# Side-chain swaps in a nanobody designed against hydroxyacylglutathione hydrolase GloC

The target was hydroxyacylglutathione hydrolase GloC.

Target sequence: MITLDAYTGHVSPGSNPQQRAVPGARIVKMSVGQMDNNAYLVQDTATGSSLLIDAANEPERLLELIGQQAAGRLELIITTHQHADHWFGLEKVVAGTSAATAAHELDAEPLPVTPDRLLAEGDTVQVGELTLGAVHLRGHTPGSVALVLTDGAGQVHLFTGDSLFPGGVGRTTTPADFDSLYGDVTTKLFDRFPDETIVYPGHGDDTTLGAERPHLGEWRERGW

Starting nanobody sequence: EVQLVESGGGLVQPGGSLRLSCAASGVTSSSSLMGWFRQAPGKGREFVATHYRTDDDGRTNYADSVKGRFTISRDNAGNSVYLQMNSLRAEDTAVYYCLFIPIDESRPHGGLSYWGQGTQVTVSS

Backbone model:
């Protein structure tokens, strides 16, 4: 039985998952594996229908969480991008649930399962009464996506995988990839959503767009 | 530019052994996760084994299907990874891909993943 702690946004390898309730949804954050990957369970509180973002590692712990918290109502597993540390547990979690899988087409080939659904810019996914939007962010990988949840009070929650972190965008291979990622992150996230928007990255602690927005010029100059 | 070169694949009878090698070049980090995944025809890439190495820690992880038969190891410089495969079975037939994830202490998250081109392992009588 997994103990859920009160939400601070700081989880680490081996720690209990944390949960928060927001209007219409519950968000559970869990660090899995030695690389400190974040897995997120997002649940519609009206119906119990849930999705998982990044079945990254420790599939037995993920399956225990899902069994305890979603009880057969896990509808979808989304993989944010193709890097292996974000899907080490995916095959086993799929085998242990009835959930469908989704990812962007450009990141689908290396995954251990073929996605049931391919996500593209502007697509939406429905989980019970919740709607999450997909945002295609190019540069860390060709097919990275962020997921956008607007809760019942209008608060925006962004699950950014490895495209946006406290202190910077995700690592890129070439200056052109950095320009692409920086451009997508600024135009599709920072320009679109307000300062209080909460960012849930693929590793490490949460941030807000407001905390990061003053540093965009620094990131552009630094090249990362 | 990081480049990965796998070698050591081939045809072997059930019960036989093979040793795969993967050499990383263009690497500036002393710390990394390296490992092996495999892909059989019509299937996705399956985790086989990883070796996670930092200055203070070196840990291995294996898929249940290969525990006791496969051993992952690294050279002293940490730029090459090896997979010793013993007691091979028909279900081990696959293309084996080397994985490399460099660890940068100044940016510990959001790292890049690099894959080799793959080496074929065929276990057939």
């Amino acid at each position: 039985m997994i103990t859920l702690d009160a939400y601070t946004g700081h989880v680490s390898p081996g720690s209990n998952p944390q949960q928060r309730a927001v209007p219409g949804a519950r968000i559970v954050k869990m660090s899995v594996g030695q690389m400190d990957n974040n897995a997120y369970l997002v649940q519609d509180t009206a119906t119990g229908s849930s999705l998982l973002i990044d079945a990254a590692n420790e599939p037995e712990r993920l399956l225990e969480l899902i069994g305890q918290q979603a009880a057969g109502r896990l509808e979808l597993i989304i993989t944010t991008h193709q890097h292996a540390d974000h899907w080490f547990g995916l095959e086993k979690v799929v085998a242990g649930t009835s959930a469908a899988t989704a990812a962007h087409e450009l990141d689908a080939e290396p995954l251990p399962v073929t996605p049931d659904r391919l996500l593209a810019e502007g697509d939406t996914v429905q989980v019970g009464e919740l709607t999450l939007g997909a945002v295609h962010l190019r540069g860390h990988t060709p097919g990275s996506v962020a997921l956008v949840l607007t809760d019942g009070a209008g608060q925006v929650h962004l699950f950014t995988g490895d495209s946006l972190f406290p202190g910077g965008v995700g690592r890129t291979t070439t200056p052109a990839d950095f320009d692409s990622l920086y451009g997508d992150v600024t135009t599709k996230l920072f320009d679109r959503f307000p300062d209080e928007t909460i960012v849930y990255p693929g590793h490490g602690d949460d941030t807000t767009l407001g905390a990061e927005r003053p540093h965009l010029g620094e990131w552009r100059e630094r090249g990362w | 530019e990081v480049q990965l070169v796998e070698s050591g694949g081939g045809l072997v009878q059930p019960g036989g052994s093979l040793r795969l090698s993967c050499a990383a070049s263009g690497v500036t980090s002393s710390s990394s996760l390296m490992g092996w995944f495999r892909q059989a025809p019509g299937k996705g890439r399956e985790f086989v084994a990883t070796h996670y190495r930092t200055d203070d820690d070196g840990r291995t992880n294996y898929a249940d299907s290969v525990k006791g038969r496969f051993t992952i190891s690294r050279d002293n410089a940490g730029n090459s990874v090896y997979l010793q495969m013993n007691s091979l079975r028909a279900e081990d037939t696959a293309v084996y891909y080397c994985l490399f994830i460099p660890i940068d202490e100044s940016r510990p998250h959001g790292g890049l993943s690099y894959w080799g081109q793959g080496t074929q392992v065929t276990v057939s009588s």

All structures, and all verdicts on whether a swap strengthened, weakened or maintained binding, were computed rather than measured.

## CDR3 and the CDR2 contacts

The first mutant combined Y52K in CDR2 with G110K, L112R and S113V in CDR3, and its predicted binding was greatly reduced. In the starting binder, Tyr52 had rested against target Gln34 and Met35, and Gly110 had formed a backbone hydrogen bond with target Arg171. Binder Leu112 had lain along target Arg171, Thr172 and Thr173, and binder Ser113 against target His83. The mutant could not be placed reliably on the target. New positive charges near target Arg171 may have been repelled, but no swap was tested separately here.

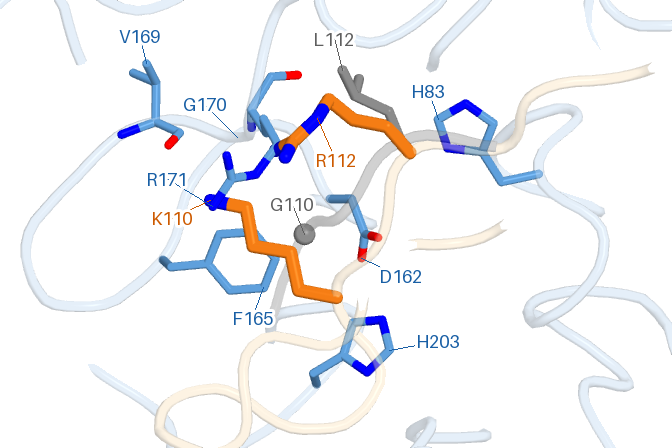
G110K and L112R laid onto the earlier pose near target His83, Phe165 and Arg171, with old side chains in gray, new ones in orange and target residues in blue. Only one of the repeated predictions is pictured each time, with dashes for its possible hydrogen bonds; only those that persist from model to model count as bonds in the text.

With L99S, R107F, L112V and S113H, the next mutant came out far behind the starting design in the prediction. Binder Leu99 had touched target Ala84 and Phe88, while binder Arg107 had leaned on target Arg171 and Trp224 and hydrogen-bonded to the backbone of target Val169. A phenylalanine side chain cannot form that bond, and serine and valine offer less nonpolar surface than leucine. These remained only possible causes, since the modelled complex was too uncertain to interpret.

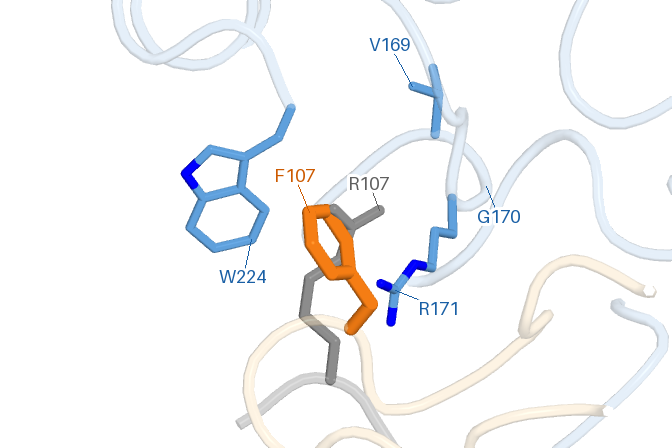
R107F beside target Val169, Gly170, Arg171 and Trp224.

The single CDR3 swap S106R left predicted binding essentially unchanged. Neither serine nor arginine at this position kept a lasting contact with the target, which probably explained the tolerance. Nearby, packing was lost between binder Asp104 and target Arg171 and between binder Leu112 and target Thr172, at no evident cost. The starting design remained the running best.

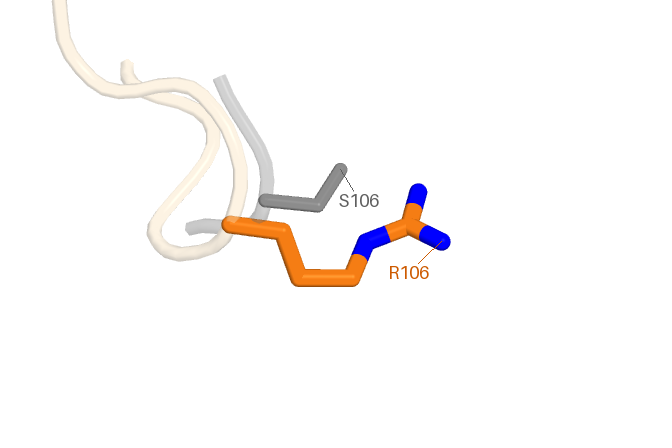
S106R, with no target residue near enough to be drawn.

Predicted affinity fell steeply when Y52L was paired with S113K. The swaps removed the aromatic ring beside target Gln34 and Met35 and put a long, positive side chain where a small serine had met target His83. Either could have disturbed the fit, and no dependable structure of the complex emerged to tell them apart.

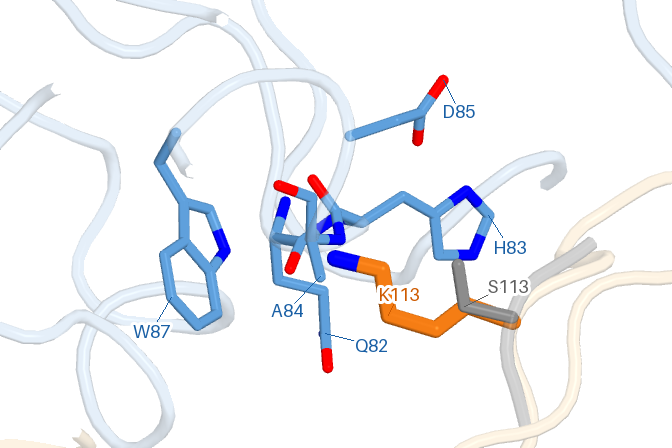
S113K laid onto the earlier pose, near target His83, Ala84, Asp85 and Trp87.

The mutant carrying R59L in CDR2 and S113E was predicted to bind more tightly and became the running best. Binder Leu59 touched target Gln34, as the arginine had. Binder Glu113 stayed against target His83 and added a hydrogen bond to the backbone of target Ala84, despite the nearby negative charge of target Asp85. Elsewhere, binder Gln39 gained a hydrogen bond to target Glu109, while binder Leu99, Arg107 and Trp115 lost their respective contacts with target Ala84, Val169 and Trp87. The new hydrogen bonds may have outweighed these losses, although neither swap could be credited alone.

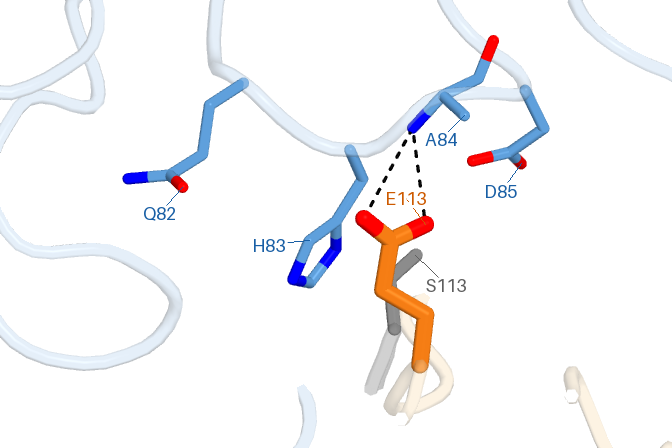
S113E beside target Gln82, His83, Ala84 and Asp85.

Changing the same positions again, through L59H and E113W, sharply reduced predicted binding. Tryptophan is much bulkier than glutamate and lacks its carboxylate, so it may have crowded target His83 and given up the bond to target Ala84. The binder's placement was too doubtful to confirm this or to show what its His59 did.

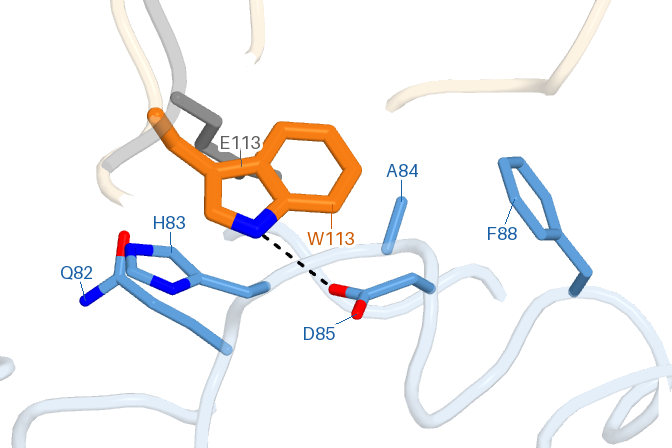
E113W near target His83, Ala84, Asp85 and Phe88.

## CDR3 between target Met35 and Arg171

L112G alone put the mutant far behind the running best in the prediction. Binder Leu112 had covered target Arg171 and Thr172, whereas glycine only grazed the arginine. The aliphatic stem of an arginine offers a useful nonpolar surface, and losing the packing there was a likely cause. Glycine may also have made the loop more flexible.

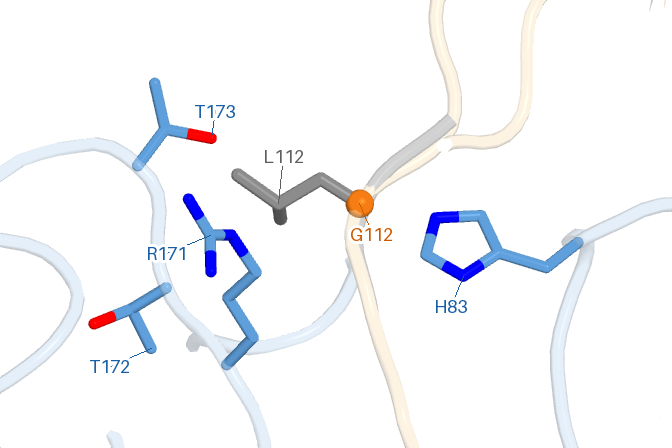
L112G beside target His83, Arg171, Thr172 and Thr173.

G111Y, one position earlier, raised predicted affinity and was carried forward with Leu59 and Glu113. The binder's glycine had made only glancing contact with target His83, His140 and Arg171. The tyrosine settled against target Met35 and His203, and its backbone hydrogen-bonded to target His83, suggesting that the ring filled space left empty before. Neighbouring contacts shifted too: binder His109 left target His203, reached target Gly168 and bonded to the backbones of target Pro166 and Val169, while binder Gly110 lost its backbone pairing with target Arg171.

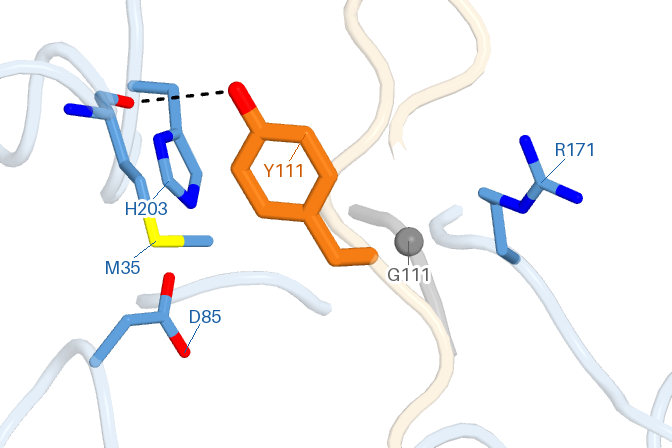
G111Y among target Met35, Asp85, Arg171 and His203.

A mutant with I101W and G110Q was predicted to bind much more weakly. Both new residues nevertheless gained contacts. Binder Trp101 reached target Phe88 as well as Met35, and binder Gln110 lay against target Arg171 and Trp224 and bonded to the backbone of target Val169. However, binder Asp104 lost its salt bridge to target Arg171, and binder His109 lost its hold on target Pro166 and Gly168. The larger side chains may thus have displaced interactions worth more than those they added.

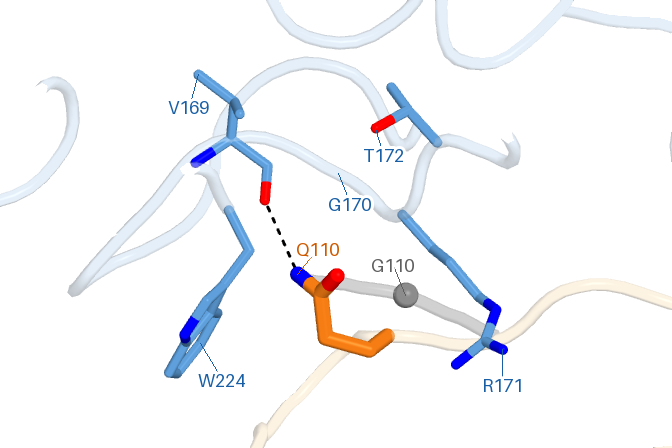
G110Q, with the old binder laid onto the new pose, near target Val169, Arg171 and Trp224.

Together, L99A, I103S, R107E and Y111N caused a large fall in predicted affinity. Binder Ala99 no longer reached target Phe88, and binder Asn111 kept the backbone bond to target His83 without the tyrosine's packing against target Met35 and His203. Binder Glu107 still touched target Trp224, and binder Ser103 met target Met35. The framework gained contacts from its Phe37 to target Ala84 and its Phe47 to target Phe88. Lost packing at binder positions 99 and 111 was a plausible, though unisolated, explanation.

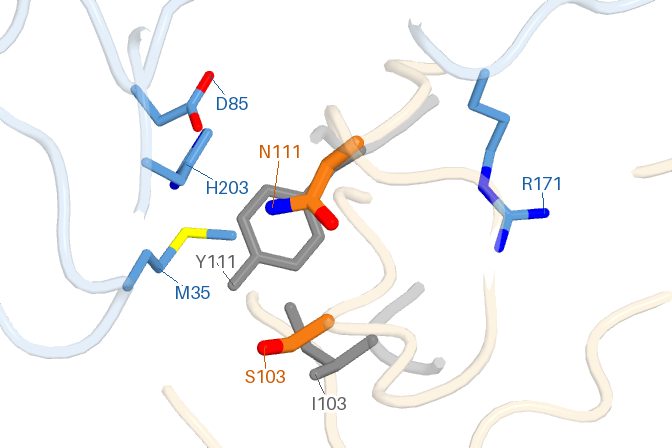
Y111N and I103S near target Met35, Asp85, Arg171 and His203.

Predicted binding improved with S31N, G58D, H109N and E113S, and all four entered the running best. Binder positions 31 in CDR1 and 58 in CDR2 had no persistent target contact before or after. Binder Asn109 kept the histidine's hydrogen bonds to the backbones of target Val169 and Arg171 and nestled against target Phe165, Gly170 and Arg171, while giving up target Pro166 to Gly168 and Trp224. The restored binder Ser113 held the bond to target Ala84 without placing a negative charge beside target Asp85. Binder Arg45 regained a salt bridge to target Glu109, and binder Leu99 again touched target Ala84. Relief of charge repulsion may have helped, but the gain could be assigned only to the set.

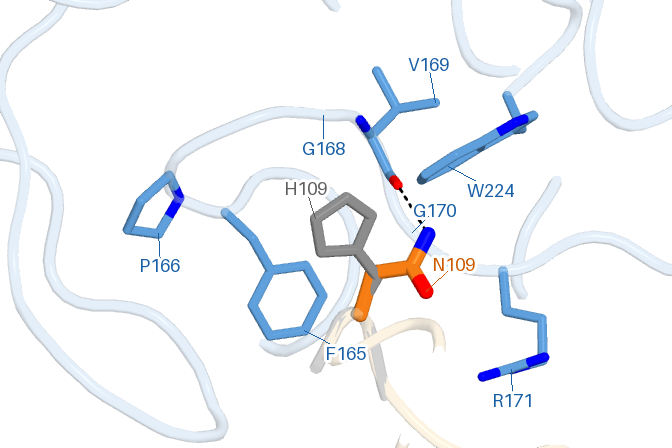
H109N beside target Phe165, Val169, Gly170, Arg171 and Trp224.

The mutant with L99F and N109Y finished far behind this new running best in the prediction. Binder Phe99 kept target Phe88 but lost target Ala84. Binder Tyr109 still touched target Phe165, yet lacked the bond to target Val169 and the packing against target Gly170 and Arg171. The salt bridge from binder Asp104 to target Arg171 also disappeared. One or both rings may have fitted poorly where leucine and asparagine had sat closely.

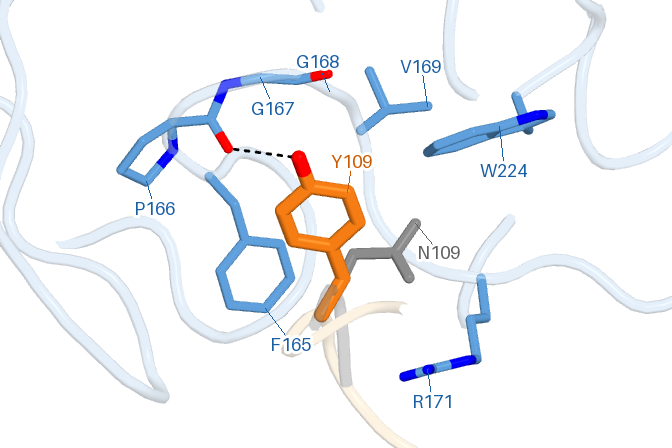
N109Y beside target Phe165, Pro166, Val169, Arg171 and Trp224.

## The surface around target Gln34 and Met35

Combining L33V in CDR1 with Y111L greatly reduced predicted binding. Binder Val33 touched target Met35, whereas the leucine had touched target Phe88. At binder position 111, leucine retained the backbone bond to target His83 but, like asparagine earlier, lost the packing against target Met35 and His203. Binder Asn109 also exchanged its contacts with target Val169 and Gly170 for one with target His203. This suggested that nonpolar character alone could not replace the tyrosine ring, although L33V may have contributed.

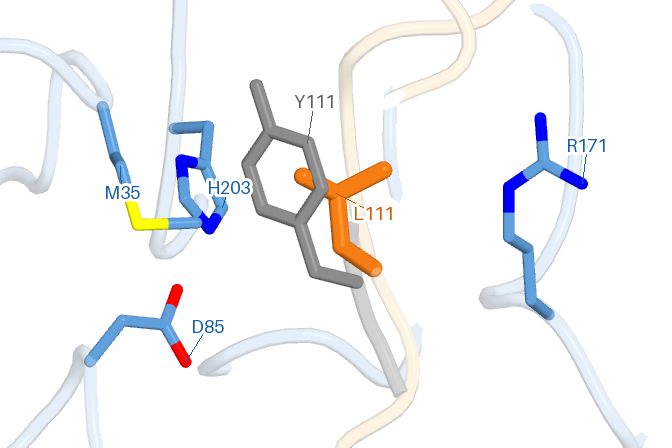
Y111L among target Met35, Asp85, Arg171 and His203.

With Y52K as its only swap, the mutant was predicted to bind more weakly. Binder Lys52 remained against target Gln34 and Met35 and even added a hydrogen bond to the Gln34 backbone, so the local contacts did not explain the decline. In the framework, however, binder Arg45 lost its salt bridge to target Glu109, its packing against target Pro110 and its backbone bond to target Leu111. The swap may have shifted how the whole nanobody sat.

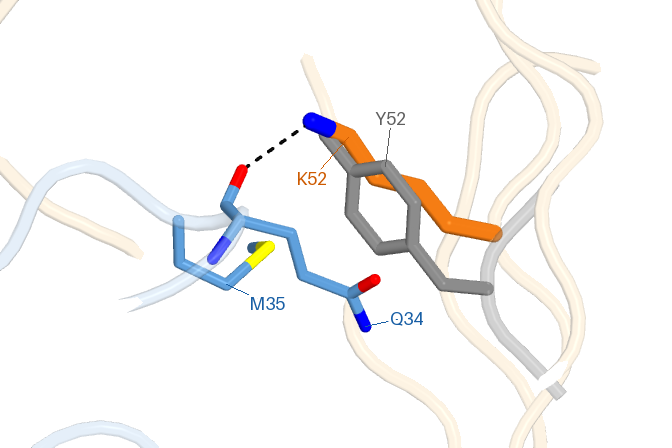
Y52K beside target Gln34 and Met35.

## The whole interface

The overall best design carried S31N, G58D, R59L, H109N and G111Y, with position 113 back at serine. It came out far ahead of the starting design in the prediction, and its interface was modelled with confidence.

Final sequence: EVQLVESGGGLVQPGGSLRLSCAASGVTSSNSLMGWFRQAPGKGREFVATHYRTDDDDLTNYADSVKGRFTISRDNAGNSVYLQMNSLRAEDTAVYYCLFIPIDESRPNGYLSYWGQGTQVTVSS

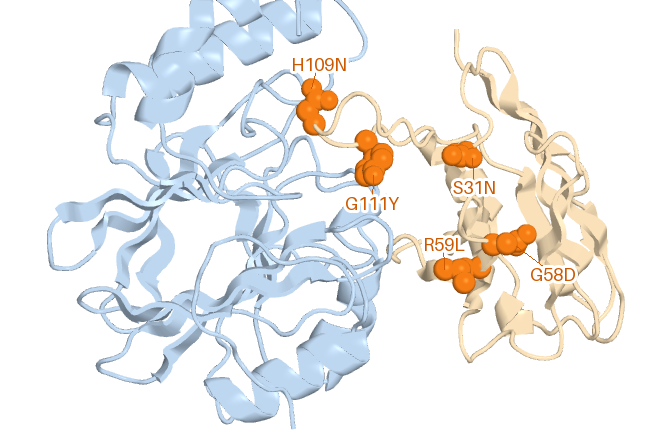
The final complex, with the target in pale blue, the binder in pale orange and the side chains that differ from the start as orange spheres.

The predictions favored a CDR3 that filled the space by target Met35 and His203 while holding target Arg171. Single swaps gave the clearest support to a tyrosine ring at binder position 111 and to leucine's nonpolar bulk at 112. Around them, the best design used binder Asp104 for a salt bridge to target Arg171, binder Arg107 against target Trp224, a compact hydrogen-bonding asparagine at binder position 109 and glycine at 110.

Beyond that region, tyrosine was preferred to lysine at binder position 52, beside target Gln34 and Met35. Nonpolar binder residues Leu33, Phe37, Leu99 and Trp115 covered the target patch of Ala84, Trp87 and Phe88, and binder Arg45 paired with target Glu109. Binder position 113 accommodated serine or glutamate, both able to bond to the backbone of target Ala84.

The predictions disfavored stripping the side chain from binder position 112. On the weaker evidence of combined swaps, they also argued against replacing binder Leu99 or Tyr111, enlarging Gly110, adding positive charge at 110 and 112, or placing valine, histidine, lysine or tryptophan at 113. Overall, they favored added packing that left the salt bridge to target Arg171 intact.